# Tuning a minibinder against a Streptomyces proteinase inhibitor

The target, an SSI family serine proteinase inhibitor from Streptomyces: MSIRYARAARSVPFLATTAAALAISMATPAMAAAPPGPSADLGILVFHGDDIRQYGLECAPDGGSHPDAGTACDQLRKVDGNLLTLRPGSHPACQKPETDPVDVEIMGRWNGMITVFNERYPNPKCAEVSAGLVVPVH

The starting 91-residue minibinder: SAVEEFERAARRFLRTGRKGDLDEVIEAFKRVIRVAFQDPREAQALLETIEVLERLLDGRQRAGRISPKYARTMSDVLTNGKAFVLRLAAQ

A model of the two together, with the target as the first chain:
């Protein structure tokens, strides 16, 4: 049973996927899984000139149509879904005249709670530095 | 209401094909999505309105009455609005 396991594995590796590795792999961590972090389901709309884009962002599990949900959800987890952290700050790009505005709308739920955000950034660089990990800005 | 305001702006744009009227559609759209998020009845009304407007846009576009660029923008408003409302319904 045991030793043949090591030798015979050359070309037959299936059901012999066993013993030490096999049984424990079947005891998948499903029962030991830590509680998932805060769940989320957010709709994101980005308006830039005549361009309008919509993304779905899901967290715990991370997903949706968002191009990089893992990074977006990691950022949101750091701030516990506080979307006000996406507002323009002191970055020089955000101190420029509003000549090429980007409007962002975010709506949905974070950790079961209604969460809303809207902001107008003076230009795409300001939007990128302020919110780019969460809001896809091109 | 915000849905009626959006519909009126959209119908005006579909009639005129003018950029300024499309800009008004976009501003009305930003307002109506906020209302639709707060109220499922408004969300349903918006969905029904979008479906009517999609058919009207398709007809105006096939008739050559709207520039391709503006038609794409309007189509994006309607497509993104529908996707957004359907996401709300999935909650």
């Amino acid at each position: 049973m045991s030793i043949r396991y090591a030798r015979a594995a050359r070309s037959v590796p299936f059901l012999a996927t066993t013993a030490a590795a096999l049984a424990i792999s079947m005891a998948t961590p499903a029962m030991a899984a830590a509680p998932p972090g805060p769940s989320a389901d957010l709709g994101i709309l980005v308006f830039h000139g005549d361009d309008i884009r919509q993304y779905g962002l899901e967290c715990a599990p991370d997903g949706g149509s968002h191009p990089d949900a893992g990074t977006a959800c990691d950022q949101l987890r750091k701030v516990d879904g506080n979307l006000l952290t996406l507002r323009p700050g002191s970055h020089p790009a955000c101190q420029k005249p509003e000549t090429d505005p980007v409007d962002v709308e975010i709506m949905g739920r974070w950790n079961g709670m209604i969460t809303v955000f809207n902001e107008r950034y003076p230009n795409p660089k300001c939007a990128e530095v302020s919110a780019g990990l969460v809001v896809p800005v091109h | 209401s915000a849905v009626e305001e959006f519909e009126r702006a959209a119908r005006r744009f579909l009639r005129t094909g003018r950029k300024g009227d499309l800009d008004e559609v976009i501003e009305a759209f930003k307002r109506v999505i906020r209302v639709a998020f707060q109220d499922p009845r408004e969300a349903q009304a918006l969905l029904e309105t979008i479906e009517v407007l999609e058919r009207l846009l398709d007809g105006r576009q096939r008739a050559g009455r709207i520039s391709p660029k503006y038609a794409r923008t309007m189509s994006d408003v309607l497509t993104n609005g529908k996707a957004f409302v359907l996401r709300l319904a999935a909650q």

The site is a set of target strands with hydrophobic F47, L45, I52 and M107, bordered by acidic D41, D50, D103 and E105. The binder meets it with helices 2 and 4. All structures and binding outcomes here are computed, not measured.

Each step mutates the parent sequence, the best design so far, and is compared with it. Mutations always refer to the binder.

## Helix 2 and the target's loops

Step 1 models K19N with Q91D, and the pair appears to impair predicted binding severely. N19 loses the lysine's salt bridge to target D50. At the binder's tail, Q91 only grazes target D41, G108 and R109, and D91 makes no lasting contact. The lost charge pair is a plausible cause.

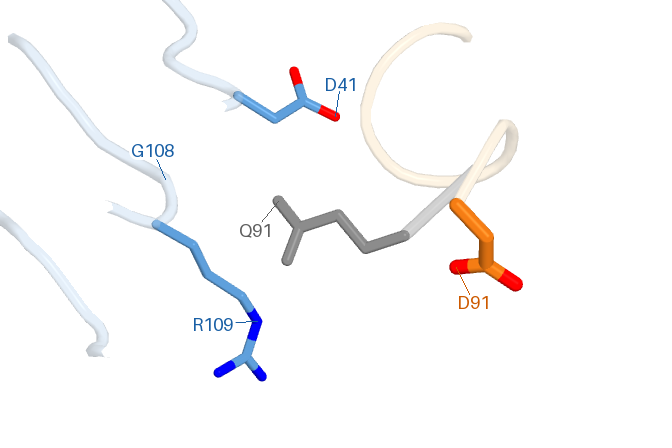
Q91D near target D41, G108 and R109, with the old side chain gray, the new one orange and target residues blue. The close-ups each come from a single predicted structure, whose polar contacts are dashed; the discussion ignores those that don't recur across predictions.

In step 2, the I26R and F37L variant is predicted to bind far less avidly than the parent. R26 trades packing on target F47 and I52 for a salt bridge to D50, while the binder's K19 loses its own. F37 spans target M107, G108, I114 and V116, but the smaller leucine reaches only M107. Both mutations sacrifice nonpolar contact.

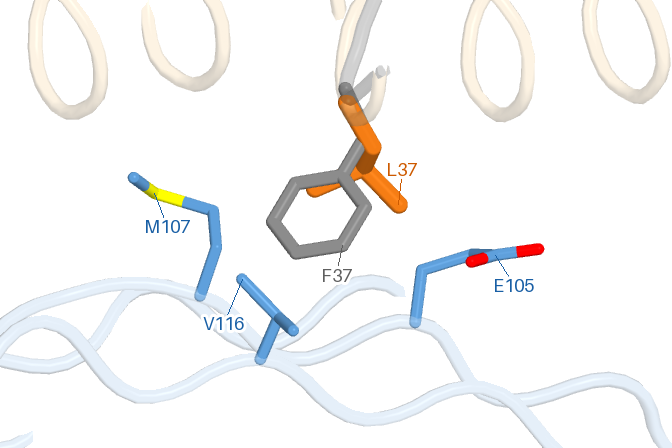
F37L beside target E105, M107 and V116, with the old binder laid onto the new pose.

With I26Y and Q91N, step 3 likely ranks below the parent. Y26 keeps target I52 and hydrogen-bonds to the D50 backbone, but leaves F47. N91 merely brushes target D41. The new hydrogen bond may be poor compensation for the lost packing.

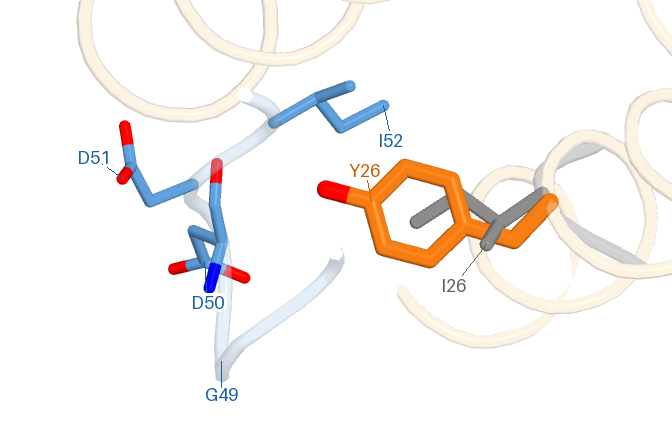
I26Y near target D50 and I52, with the old binder laid onto the new pose.

## Helix 4 across the strands

Step 4 combines N80R and F84V, for a large predicted loss in binding. N80 packs on target I52 and Q54 and hydrogen-bonds to their backbones. Arginine adds packing on L45 but drops the Q54 bond. F84 covers target G43, L45 and M107, whereas valine scarcely reaches the latter two, probably leaving that surface underfilled.

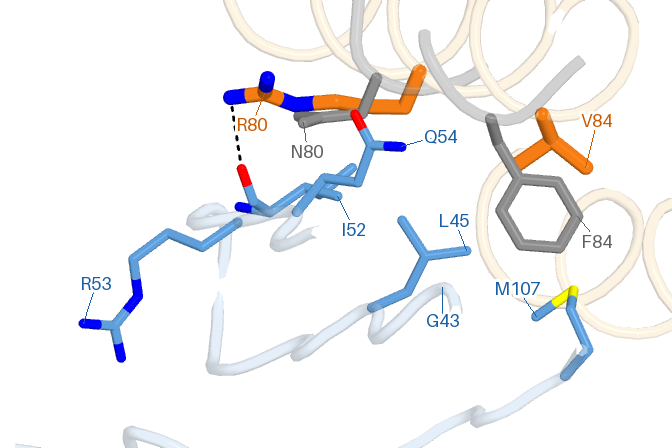
N80R and F84V facing target L45, I52, Q54 and M107.

The predicted effect of R87Q and Q91V in step 5 is that binding gets much weaker. R87 forms a salt bridge with target D41 and rests on G56. Glutamine instead hydrogen-bonds to D41, Q54 and the L42 backbone, while V91 has no steady partner. Neutral hydrogen bonds may not replace a charge pair here.

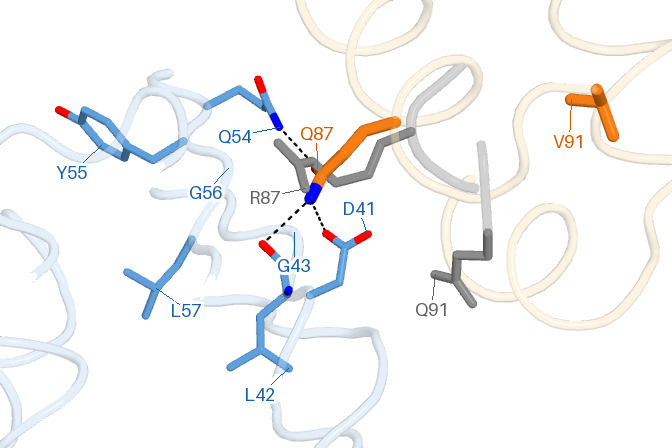
R87Q and Q91V, with target D41, L42, Q54 and G56.

Under I26N and F84L in step 6, predicted binding is far worse. Polar N26 leaves target F47 and hardly meets I52. L84 holds target M107 but lets go of G43 and L45, so both helices lose hydrophobic coverage.

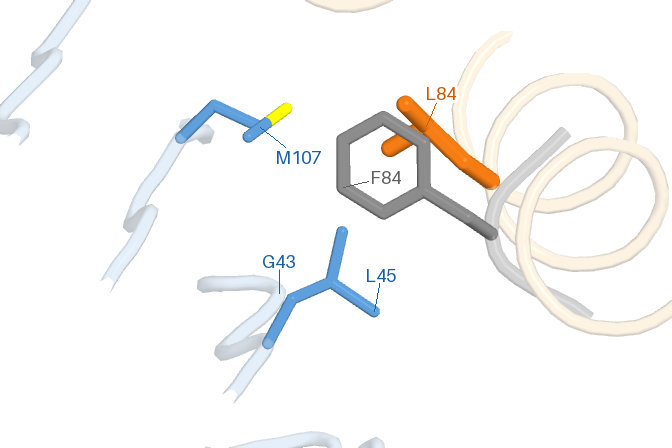
F84L over target G43, L45 and M107.

Step 7 models N80Y with A83G, which appear to weaken computed binding greatly. Y80 lies along target I52, R53 and Q54 without the backbone hydrogen bonds, and G83 gives up a faint touch on Q54. The ring may fit poorly, or glycine may destabilize the helix.

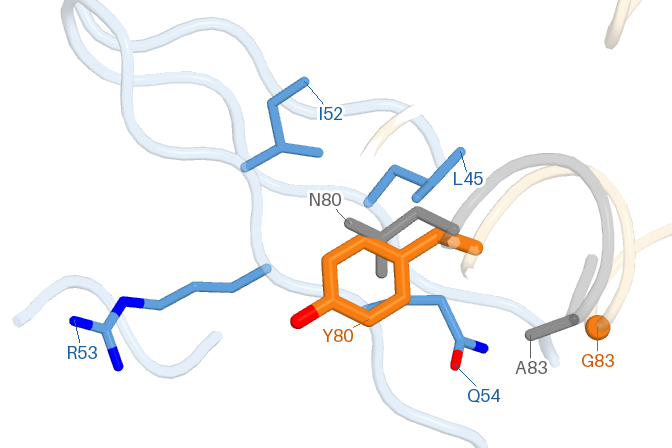
N80Y and A83G beside target I52, R53 and Q54.

## The M107 patch and the polar rim

Step 8's F37Y and T73S variant is expected to bind much less tightly. Y37 gains a hydrogen bond to the backbone of target G108 and keeps M107, but loses I114 and V116. S73, in helix 4, preserves threonine's packing and backbone hydrogen bond with target D50. Suspicion therefore falls on the added hydroxyl at 37.

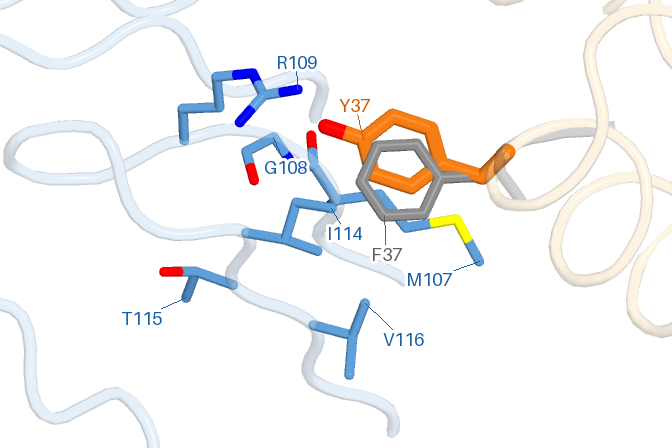
F37Y among target M107, G108, I114 and V116.

With I26Y and T73E, step 9 likely ranks far below the parent. The complex cannot be modeled reliably, so the new contacts are unknown. Since I26Y accompanied a milder loss in step 3, placing glutamate beside the target's acidic D50 may add to the damage.

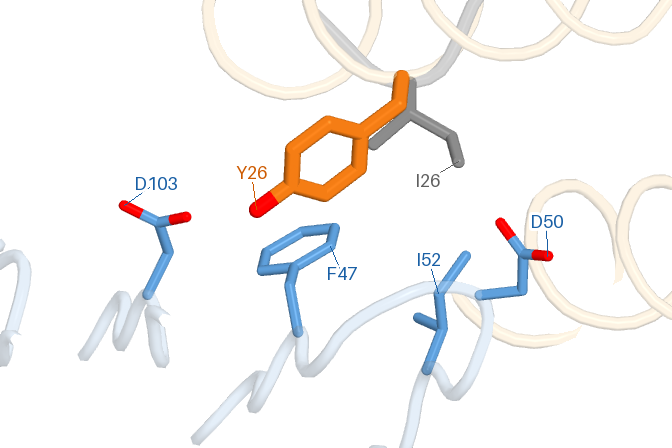
I26Y near target F47, D50 and I52, with the variant laid onto the parent's pose.

Step 10 pairs F37Y with R87E, and predicted binding falls sharply. Again, no dependable arrangement emerges. Besides putting a hydroxyl by the target's nonpolar patch, the pair reverses the charge facing target D41, which could turn attraction into repulsion.

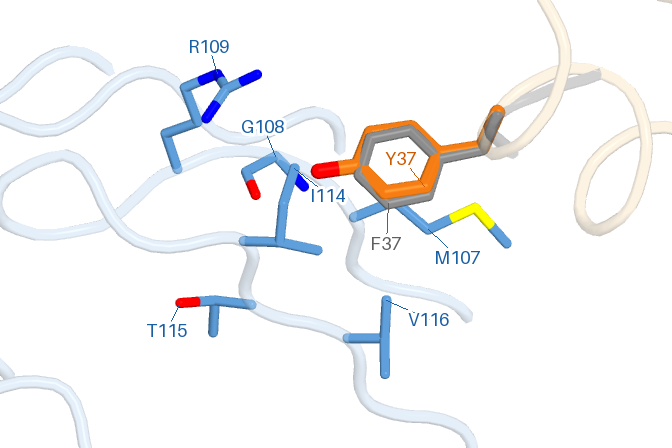
F37Y near target M107, I114 and V116, with the variant laid onto the parent's pose.

In step 11, R34N and G81L are expected to make binding much weaker. N34 still packs on target M107 but loses the salt bridge to E105. Position 81 has no stable target contact before or after, although replacing glycine with leucine could disturb the binder's own packing.

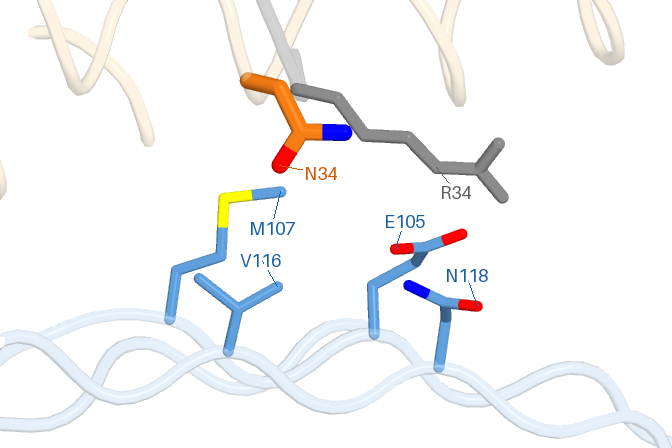
R34N beside target E105 and M107.

## Along I52 and Q54

Under D76G and R87D in step 12, computed binding is worse. G76 gives up a marginal contact with target I52. D87 hydrogen-bonds to target Q54 in place of arginine's contacts with D41 and G56. The contacts do not explain why this charge reversal fares less badly than the neutral substitution in step 5.

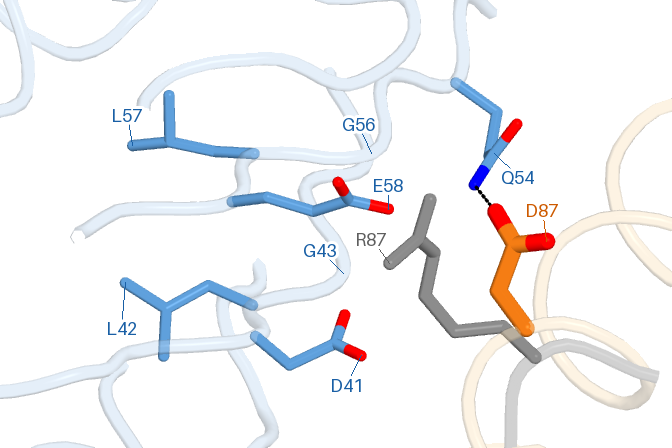
R87D near target D41, Q54 and G56.

Step 13 models N80I with K82R, and they appear to enhance predicted binding. I80 packs on target I52 and Q54 without asparagine's backbone hydrogen bonds, so those bonds seem dispensable. Position 82 stays clear of the target, while the binder's R87 gains a salt bridge to target E58. A compact hydrophobe may suit position 80, though neither mutation is tested alone. Both enter the parent sequence.

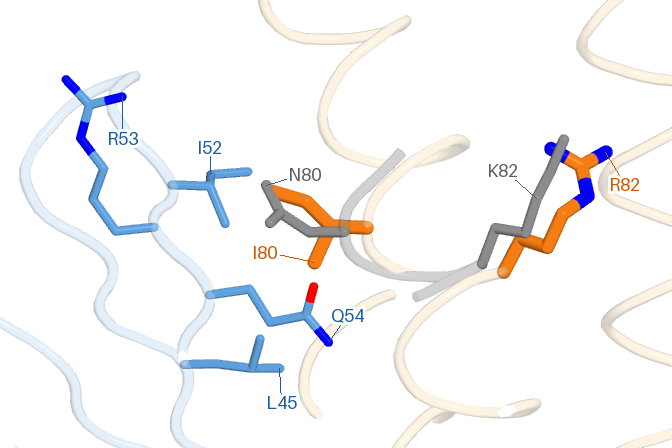
N80I and K82R, with target L45, I52 and Q54.

In step 14, the E27Y and F84L variant is expected to bind far less avidly than this new parent. Y27, in helix 2, escapes glutamate's like-charge neighbor, target D103, but forfeits a salt bridge to R120. L84 now retains only target L45. As in step 6, leucine seems unable to cover what the ring does.

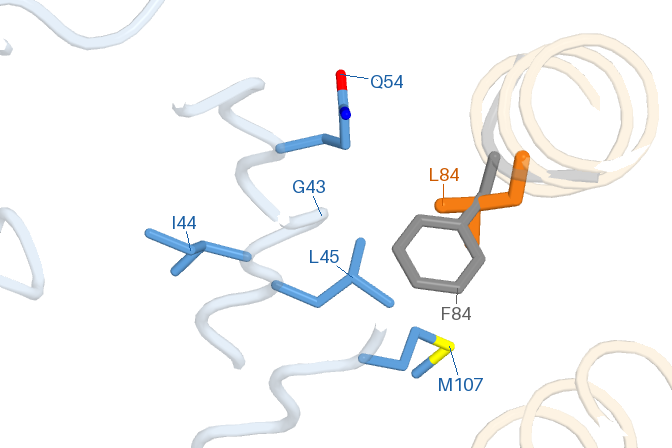
F84L facing target G43, L45 and M107.

## Around D41 and M107

With K19M and R87I, step 15 likely ranks far below the parent. Neither new side chain holds on to the target. The salt bridges from K19 to target D50 and from R87 to target D41 and E58 vanish, suggesting that these acidic edges favor positive partners.

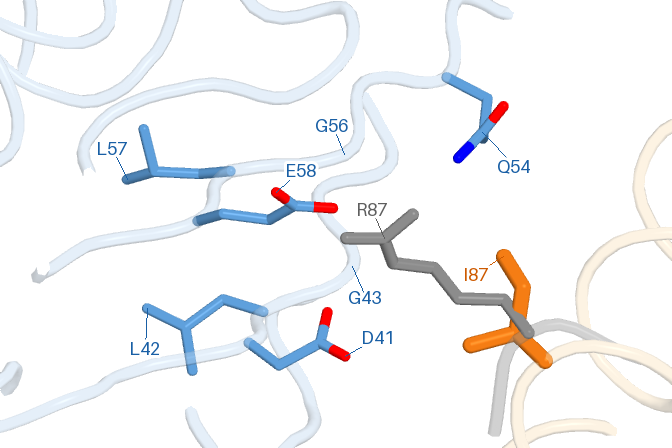
R87I near target D41, G56 and E58.

Step 16 brings I33A and F37Y, and a large predicted loss. No trustworthy model of the complex results. In the parent, I33 packs on target L45, E105 and M107. Alanine probably leaves a gap there, compounding any cost of the tyrosine.

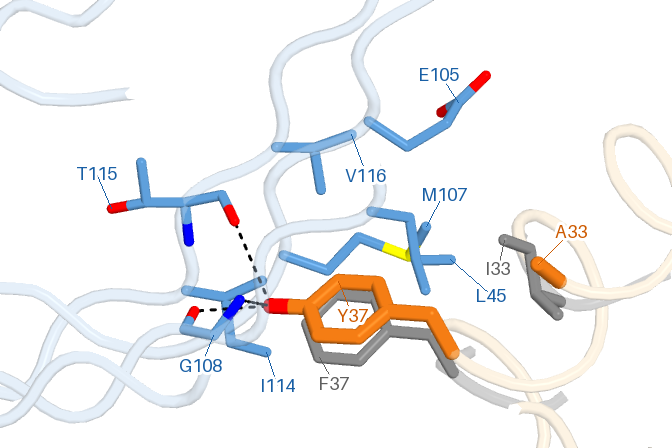
I33A and F37Y, with target L45, E105, M107 and V116.

The predicted effect of A83Q and L88Y in step 17 is that binding gets stronger. Q83 just reaches target Q54. L88 only skims target M107, but tyrosine packs on D41, L42 and G43 and hydrogen-bonds to the L42 backbone. This extension of the interface plausibly drives the gain, despite small contact losses at binder positions 33, 87 and 91. Both mutations are kept.

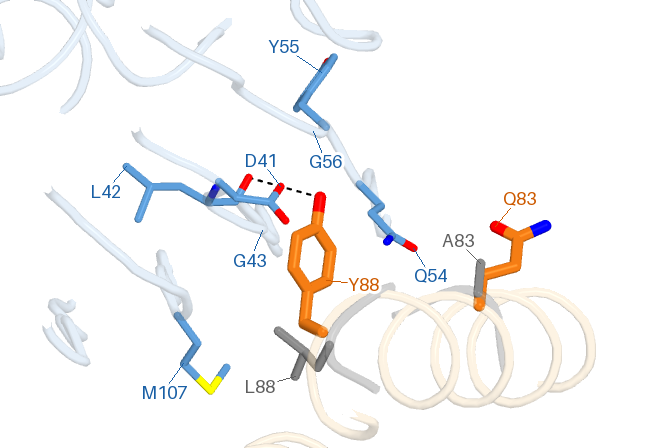
A83Q and L88Y beside target D41, L42, G43 and Q54.

## The whole interface

The best design carries N80I, K82R, A83Q and L88Y. It is predicted to bind far better than the start, with a confidently modeled interface.

Its sequence: SAVEEFERAARRFLRTGRKGDLDEVIEAFKRVIRVAFQDPREAQALLETIEVLERLLDGRQRAGRISPKYARTMSDVLTIGRQFVLRYAAQ

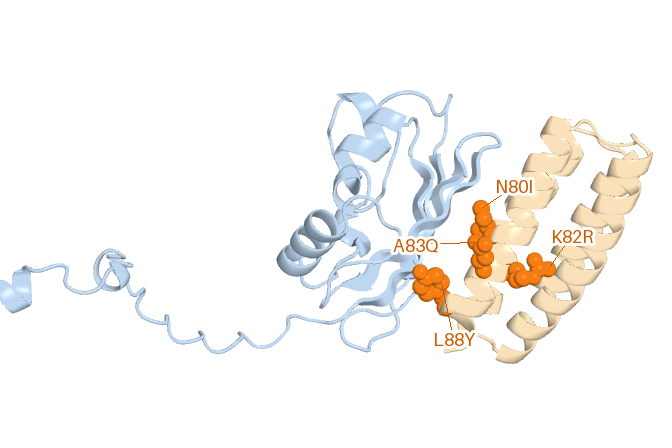
The final complex, with the target pale blue, the binder pale orange and side chains that differ from the start as orange spheres.

Because mutations come in pairs, individual preferences remain inferences. The predictions favor a hydrophobic center, with binder I26 against target F47, I33 against L45 and M107, and I80 along I52 and Q54. They favor phenylalanine at 37, over target M107, I114 and V116, and at 84, over G43, L45 and M107. Tyrosine at 88 extends coverage to target D41 through G43.

Around the rim, the models favor positive binder residues facing target acids: K19 with D50, R34 with E105, and R87 with D41 and E58. Binder K30 also pairs with target D103, though it is never varied, and T73 hydrogen-bonds to the D50 backbone.

The predictions argue against shrinking the central side chains, placing polar groups at 26 or 37, removing the rim's salt bridges, or setting acids opposite target D41 and D50. An extra hydrogen bond seems most useful when it comes with added packing.